# Nanobody replacements against a CRM domain-containing protein

Target, a CRM domain-containing protein: MLTSKQRAFLKSEAHSLKPIVQIGKNGLNDQIKTSVRNALDARELIKVTLLQNTDEDIHEVAEILEDEIGLETVLKIGRILILYKESSRKDNRKLSVKVKAI

Starting nanobody: DVQLQASGGGSVQAGGSLRLSCVASQNVFSFTRIGWYRQVPGSQRERVALIKGDELVYAGSVEGRFTISRDNAKNSIYLQMNNLKPEDSAVYYCRAYRSQTYWGQGTQVTVSS

Computed backbone of the complex, before any changes:
């Protein structure tokens, strides 16, 4: 579980991120969850956007992703999720090394 | 495919009660998350009540007044709504989740003062 200081750091790092996963008309499904898993394993911090045409609730989406993927929700604002997870690949653990040093 | 049929809405005066029902085409215990949402025109759907495993979760605005339950024998999900207030007026949707989200068609609840 992230501390308040670690969350503040990750929020700062997320400022320049562009969305790489979008949840639209088809909602949260296995394809989206696989995309989230792969993106986190590569980047450790990602931005996910709920498009205007989805009926998904952002709080429900965050809860499901936390439960099923084991990620941390750094920020939940409007239709944007900022998600963090330490990569399973040691060579990709650039951000998580910094997070742990805080 | 999963089909959900919501019913039980209607008009009631403030302080009254209604019971919403949602019949599923599959065993309701096969879903990992089951809930009720509501929506007023121009707003997003908001979660009212959730069953997640053995845990029950309610929105703060309805806690103590609403009760979610399920009945495996009838493949049904219920929302008992007591002490209804005008701000509870909305279209109520049942929702089930297993790998993806499934929605019912909604049922209108109108509470007059």
């Amino acid at each position: 579980m992230l501390t308040s200081k670690q969350r503040a750091f990750l929020k700062s790092e997320a400022h320049s991120l562009k969305p790489i996963v979008q949840i639209g008309k088809n909602g949260l499904n296995d394809q989206i969850k696989t995309s989230v898993r792969n993106a986190l394993d590569a980047r450790e911090l990602i931005k996910v956007t709920l498009l205007q045409n989805t009926d998904e609730d952002i709080h429900e989406v965050a809860e499901i992703l936390e439960d099923e993927i084991g990620l941390e929700t750094v920020l939940k604002i409007g239709r944007i999720l900022i998600l963090y997870k330490e990569s399973s690949r040691k060579d990709n653990r650039k951000l998580s090394v910094k997070v742990k040093a805080i | 495919d999963v089909q959900l049929q919501a019913s039980g809405g209607g008009s009631v005066q403030a302080g009254g009660s209604l019971r919403l029902s949602c019949v599923a085409s599959q065993n309701v215990f096969s879903f990992t998350r089951i809930g009720w949402y509501r929506q007023v025109p121009g707003s997003q759907r908001e979660r009212v009540a959730l069953i997640k495993g053995d845990e029950l979760v309610y929105a703060g605005s309805v806690e103590g007044r609403f009760t979610i339950s399920r009945d495996n024998a009838k493949n049904s999900i219920y929302l008992q709504m007591n002490n209804l207030k005008p701000e509870d007026s909305a279209v109520y949707y049942c929702r089930a989740y297993r790998s993806q989200t499934y929605w019912g068609q909604g049922t209108q609840v109108t509470v007059s003062s």

Residues are numbered sequentially along each chain, without antibody-specific numbering. The site was largely acidic, comprising the target's helical residues D30, K33, E60, E63, I64, D67 and E68 and its loop residues L28, N29, D55, E56, D57 and R79. The nanobody met it with CDR1, CDR2, CDR3 and part of the framework.

Every structure and effect described here came from computational prediction, not from measurement. Each trial was compared with the parent, meaning the best design up to that point.

## Trial 1: F29N/Y97H

F29N/Y97H underperformed the starting design in silico. In CDR3, Y97 had hydrogen-bonded to target K33 and E68 and packed against I64 and E68. Histidine kept K33 and I64 and added L28, but lost E68. Framework R45 also lost its salt bridge to target D55. Binder position 29, in CDR1, made no lasting contact in either form. The parent was retained.

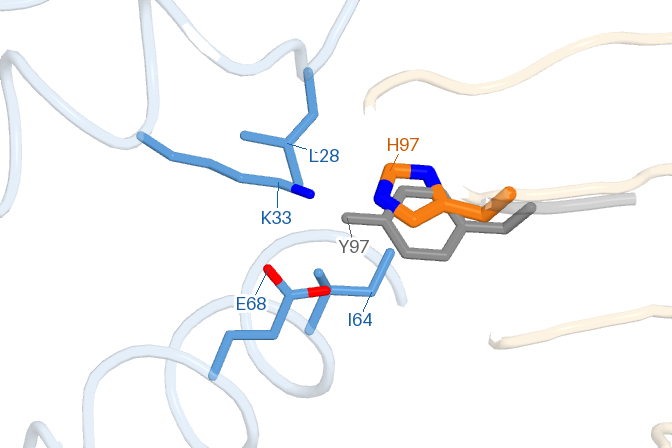
Y97H beside target L28, K33, I64 and E68, with the old side chain gray, the new one orange and target residues blue. The close-ups each come from a single predicted structure, whose polar contacts are dashed; the text follows the consensus of the predictions, so the two can differ.

## Trial 2: L50R/Y97F

L50R/Y97F was predicted to impair binding severely and was discarded. No reliable complex emerged. In the parent, L50 of CDR2 only grazed target E60 and E63. Phenylalanine lacks the hydroxyl with which Y97 bonded to target K33 and E68, but either replacement could have been responsible.

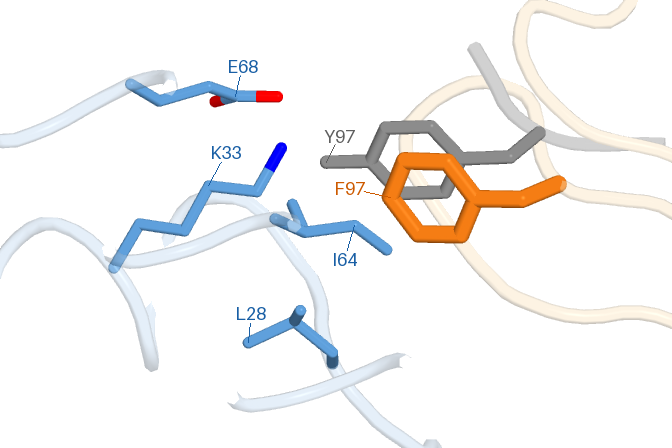
Y97F with target L28, K33, I64 and E68.

## Trial 3: Y97K

Predicted affinity fell sharply with Y97K, which was dropped. The nanobody could no longer be placed with confidence. Although the site was acidic overall, this position faced target K33 and I64, so lysine probably brought charge repulsion while removing a useful ring.

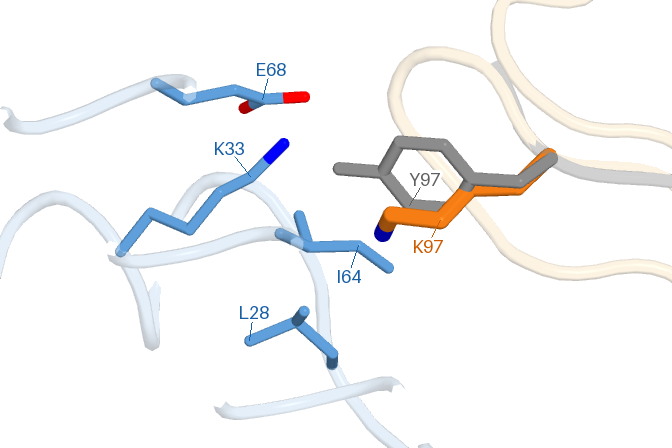
Y97K, laid onto the parent's pose, with target L28, K33, I64 and E68.

## Trial 4: R95I/Y97S

R95I/Y97S was expected to hurt greatly, and the parent stayed. The binding mode became uncertain. Isoleucine could not form the salt bridges from CDR3's R95 to target E56 and E60, and serine offered little to pack against I64. The two effects could not be separated.

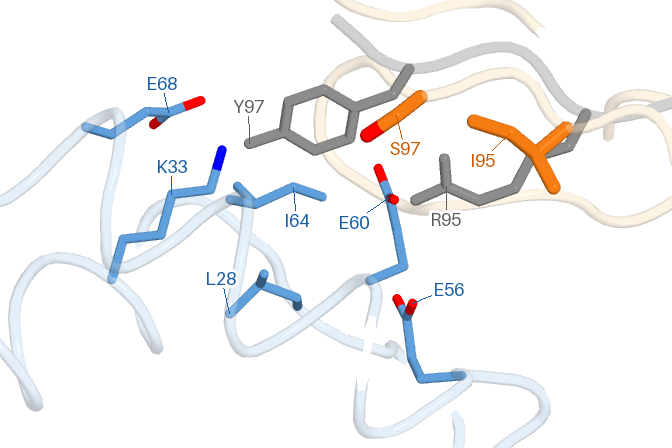
R95I/Y97S with target L28, K33, E56, E60, I64 and E68.

## Trial 5: R95N/S99N

R95N/S99N outperformed the parent in silico and replaced it. N95 gave up the salt bridges to target E56 and E60 and made no persistent contact. Further along CDR3, S99 had bonded to target K33 through its backbone, whereas N99 packed against target N29. Binder Y97 gained a hydrogen bond to the backbone of target L28, and T101 gained a backbone bond to E56, although R45 lost D55. A better-seated CDR3 may have outweighed the lost charge pairs, but neither replacement could be credited alone.

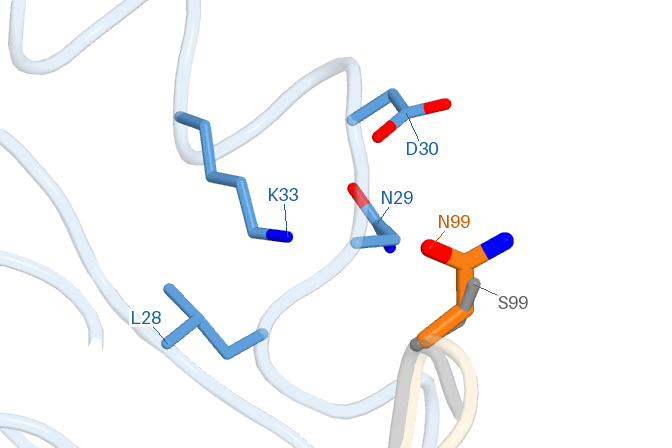
S99N with target L28, N29, D30 and K33, the old binder laid onto the new pose.

## Trial 6: N95Y/Y97H

N95Y/Y97H was predicted to improve binding, and both replacements were carried forward. Y95 packed against target E60, which asparagine had not steadily reached. H97 kept the K33 hydrogen bond and I64 packing, and rested against L28 instead of bonding to its backbone. Framework Y37 and R45 regained contact with target D57 and D55, while binder K52 lost its salt bridge to D67.

Y97H had also been part of the unfavorable pair in trial 1, so its value may have depended on its neighbors, or Y95 may have supplied the gain.

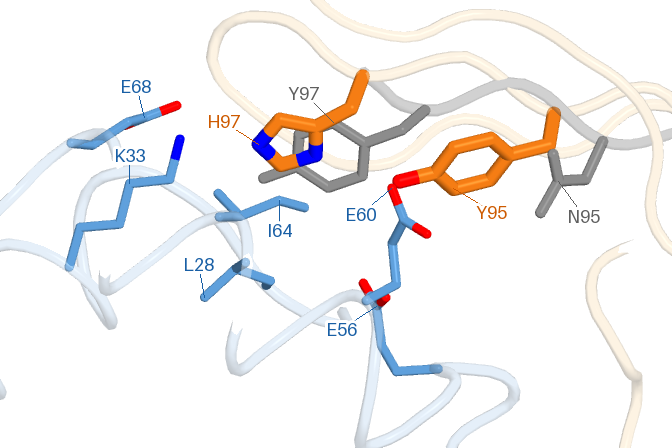
N95Y/Y97H with target L28, K33, E56, E60, I64 and E68.

## Trial 7: H97R

With H97R, predicted affinity fell steeply, so histidine stayed. Arginine still packed against target L28 and I64 and even bonded to the L28 backbone. However, the hydrogen bond to K33 gave way to a close approach of two positive charges, and framework R45 lost D55. Together with Y97K, this suggested that a cation was poorly tolerated here.

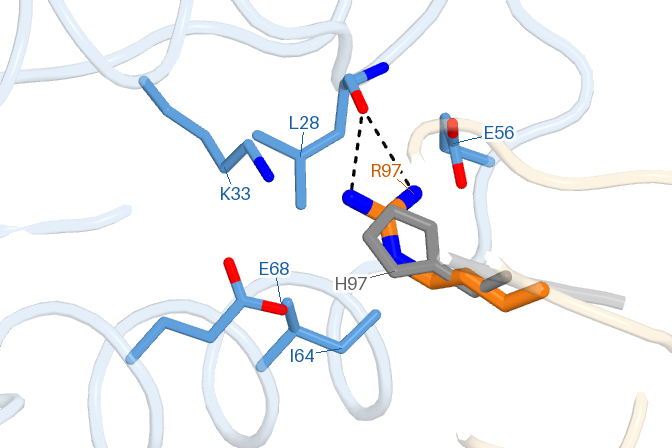
H97R with target L28, K33, E56, I64 and E68.

## Trial 8: L50N/N99Y

L50N/N99Y underperformed badly in silico and was not kept. Position 50 still only brushed target E60. In this parent, the backbone of N99 bonded to target K33 and the D30 backbone, whereas tyrosine merely packed against D30. Binder T101 also lost its backbone bond to target L28. The bulky ring may have unseated CDR3, though L50N could have contributed.

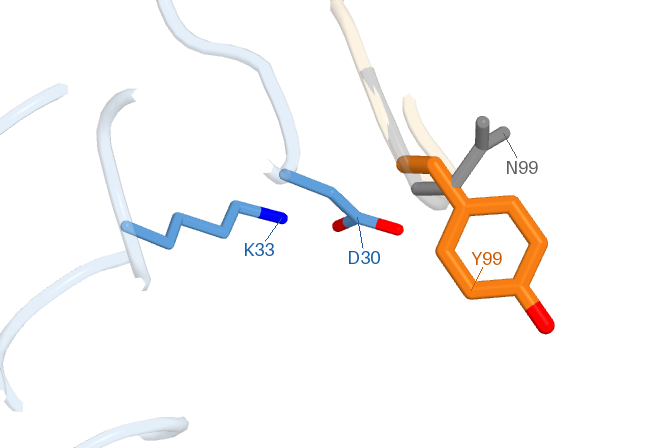
N99Y with target D30 and K33.

## Trial 9: L50Y

L50Y was expected to hurt substantially, leaving the parent in place. Leucine had hardly touched target E60, and tyrosine hardly touched E63. Elsewhere, binder R33 lost packing against E63, R45 its salt bridge to D55 and N99 its bond to K33, despite gains at binder K52 and Y95. Leucine may have mattered by supporting its neighbors.

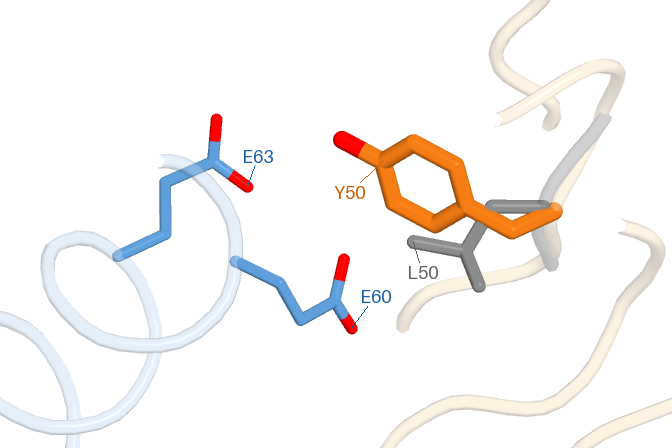
L50Y with target E60 and E63.

## Trial 10: F29N

Predicted affinity rose with F29N, and this variant became the parent. Neither side chain at this CDR1 position held a contact with the target, so the contacts did not explain the gain. An effect on loop conformation was one possibility. The replacement had fared differently in trial 1, when paired with Y97H in the starting design.

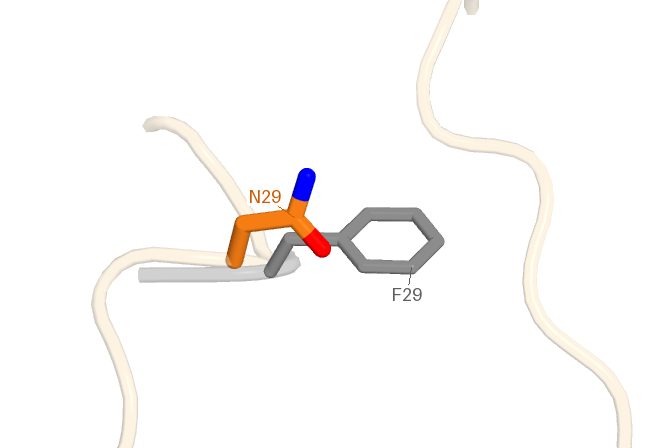
F29N, with no target residue close enough to be drawn.

## Trial 11: N99D/Q100L

N99D/Q100L was predicted to impair binding strongly and was set aside. D99 lost the backbone bonds to target D30 and K33, while L100 packed against target N29 as glutamine had. Framework contacts with D55 and D57 also receded. Repulsion between aspartate and target D30 was plausible, but N99D was not tested alone.

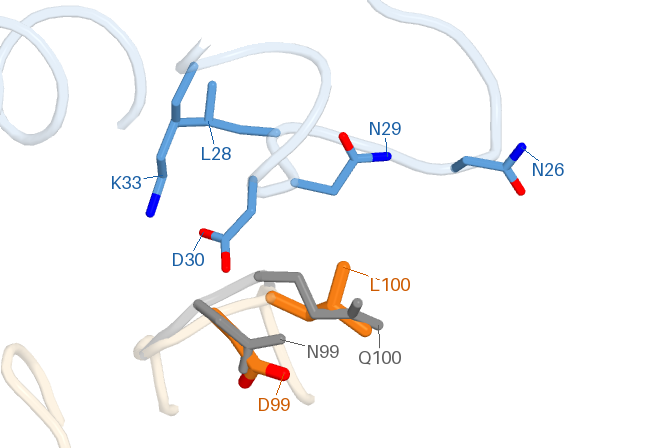
N99D/Q100L with target N26, L28, N29, D30 and K33.

## Trial 12: R33Y/T101V

R33Y/T101V fell far below the parent in silico and was rejected. No dependable binding mode was found. R33 of CDR1 had formed salt bridges with target E60, E63 and D67, which neutral tyrosine could not reproduce. Valine resembles threonine in shape but lacks the hydroxyl that likely linked T101 to target E56. Either loss could have mattered.

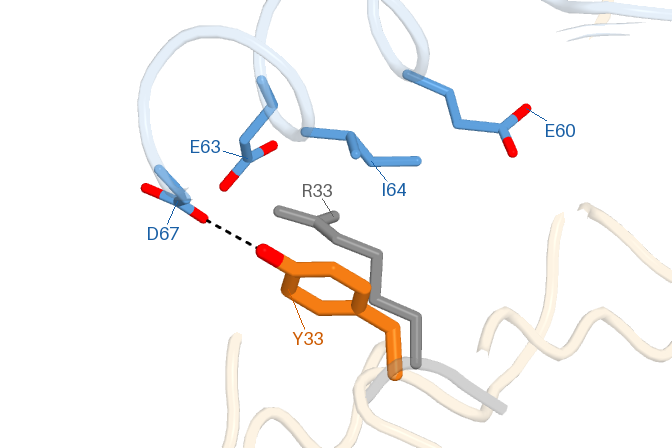
R33Y with target E60, E63, I64 and D67.

## Trial 13: Y95R/N99Q

Y95R/N99Q was expected to hurt considerably, so neither replacement was kept. R95 restored the salt bridges to target E56 and E60, and Q99 preserved the backbone bonds to D30 and K33 while adding packing against D30. Yet framework Y37 lost target D57, and R45 lost its packing against D55. Extra salt bridges apparently did not compensate for disturbing that edge of the interface.

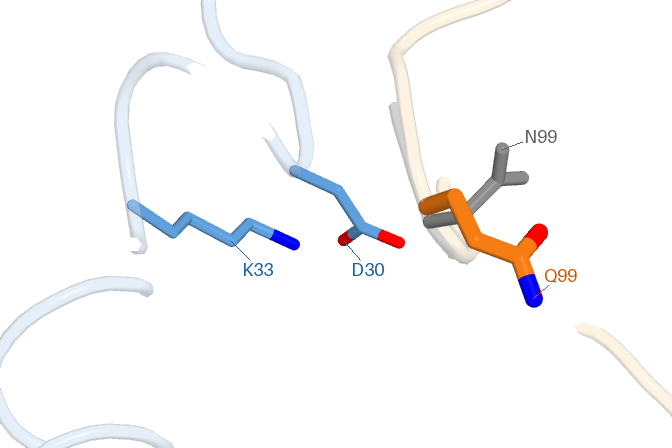
N99Q with target D30 and K33.

## Trial 14: R33L/L50F

Predicted affinity dropped heavily with R33L/L50F, and the parent stood. The complex could not be modelled convincingly. Leucine removed the charge that paired with target E60, E63 and D67, while phenylalanine enlarged a position that had scarcely reached E60. This agreed with a need for R33, although L50Y had shown that a ring at position 50 could be costly by itself.

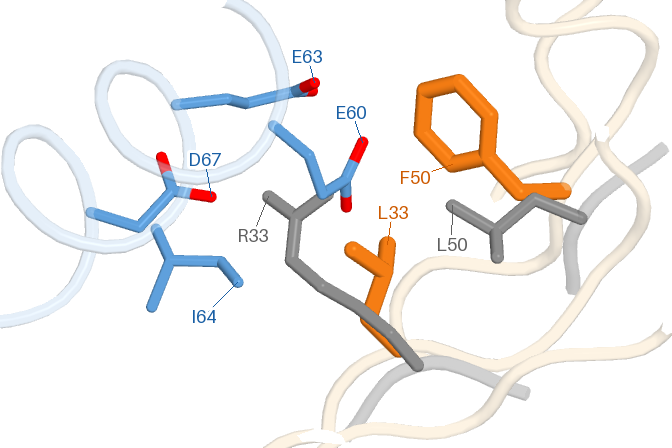
R33L/L50F with target E60, E63, I64 and D67.

## Trial 15: K52I/Y95H

K52I/Y95H underperformed by a wide margin in silico and was abandoned. In CDR2, I52 packed against target D67, which lysine had only skimmed, while H95 lost tyrosine's packing against E60. The nanobody shifted on the target: R33 lost its salt bridge to E60, and Y37 left D57 to bond with E63. The new arrangement appeared to be a poorer fit, though which replacement drove it was unclear.

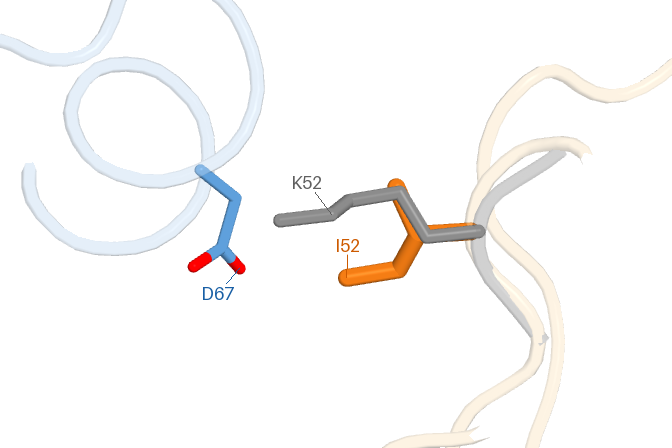
K52I with target D67, the old binder laid onto the new pose.

## Trial 16: V57E

V57E was predicted to impair binding and was not adopted. Valine at this CDR2 position had no regular contact with the target. Glutamate placed a negative charge near target E63, and the likely repulsion was not offset by a new hydrogen bond from binder Y95 to E60.

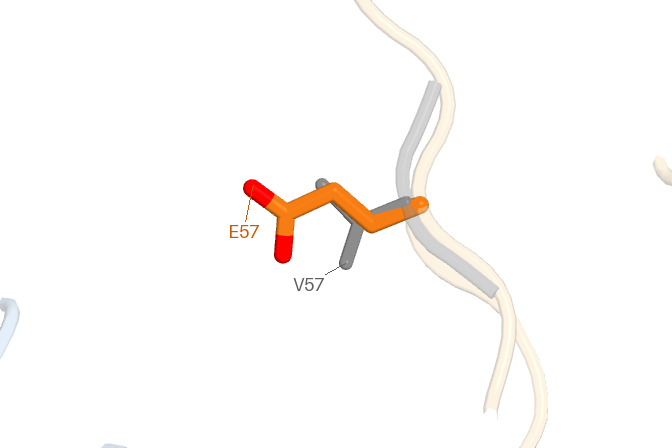
V57E, with no target residue close enough to be drawn.

## Trial 17: Y95Q/N99Y

Y95Q/N99Y was expected to hurt severely, and the parent was kept. The nanobody's placement became unreliable. Glutamine removed the ring that had lain against target E60, and tyrosine at position 99 had already accompanied the loss of backbone bonds to D30 and K33 in trial 8. Both may have contributed.

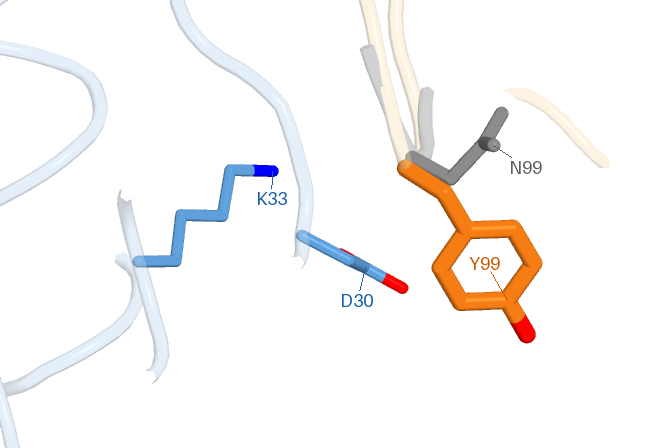
N99Y with target D30 and K33.

## Trial 18: T101H

Predicted affinity fell markedly with T101H, so threonine remained. Histidine still hydrogen-bonded to target E56, but lost the packing against it and the backbone bond to L28. Framework contacts with D55 and D57 were lost too. The larger ring probably kept this stretch of CDR3 from lying close to the target.

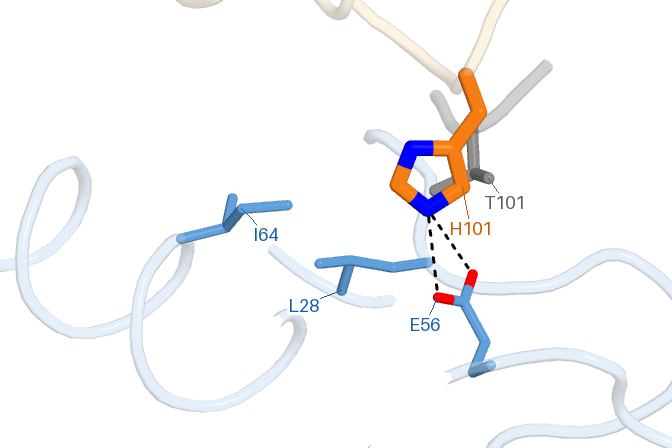
T101H with target L28, E56 and I64.

## Final design

The best design came from trial 10 and carried F29N/R95Y/Y97H/S99N. It far outperformed the starting nanobody in silico, and its interface was predicted with confidence.

Final nanobody: DVQLQASGGGSVQAGGSLRLSCVASQNVNSFTRIGWYRQVPGSQRERVALIKGDELVYAGSVEGRFTISRDNAKNSIYLQMNNLKPEDSAVYYCYAHRNQTYWGQGTQVTVSS

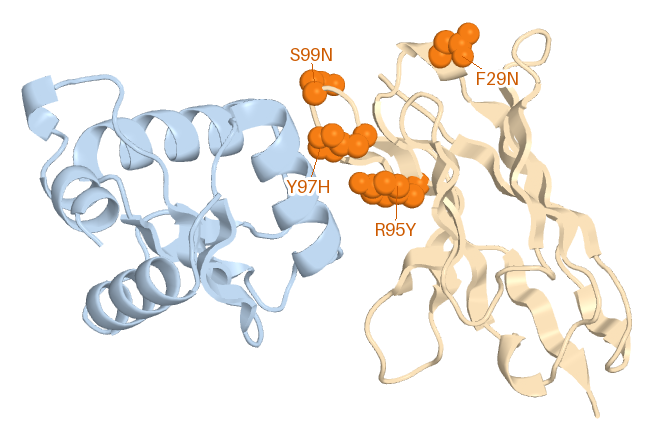
The final complex, with the target pale blue, the binder pale orange and side chains that differ from the start as orange spheres.

## What the predictions favored

The predictions favored positive charge facing the acidic patches: binder R33 against target E60, E63 and D67, R47 against E60 and E63, and R45 against D55. Framework Y37 bonded to target D57 and E60, and W103 packed against D55. These framework residues were never replaced, but their contacts with D55 and D57 often receded in poorer variants.

In CDR3, close fit appeared to matter more than added charge. The preferred combination was tyrosine at 95 against target E60, a hydrogen-bonding ring at 97 between L28, K33 and I64, asparagine at 99 with its backbone bonded to D30 and K33, and a small, polar threonine at 101 beside L28 and E56. The evidence for positions 33, 95 and 99 came only from paired replacements. Binder L50 and N29 were favored despite little or no direct contact.

The predictions argued against lysine or arginine at 97, tyrosine at 50, histidine at 101 and an acidic side chain at 57. Pairs that removed R33, or put a larger or acidic residue in place of N99, also fared poorly.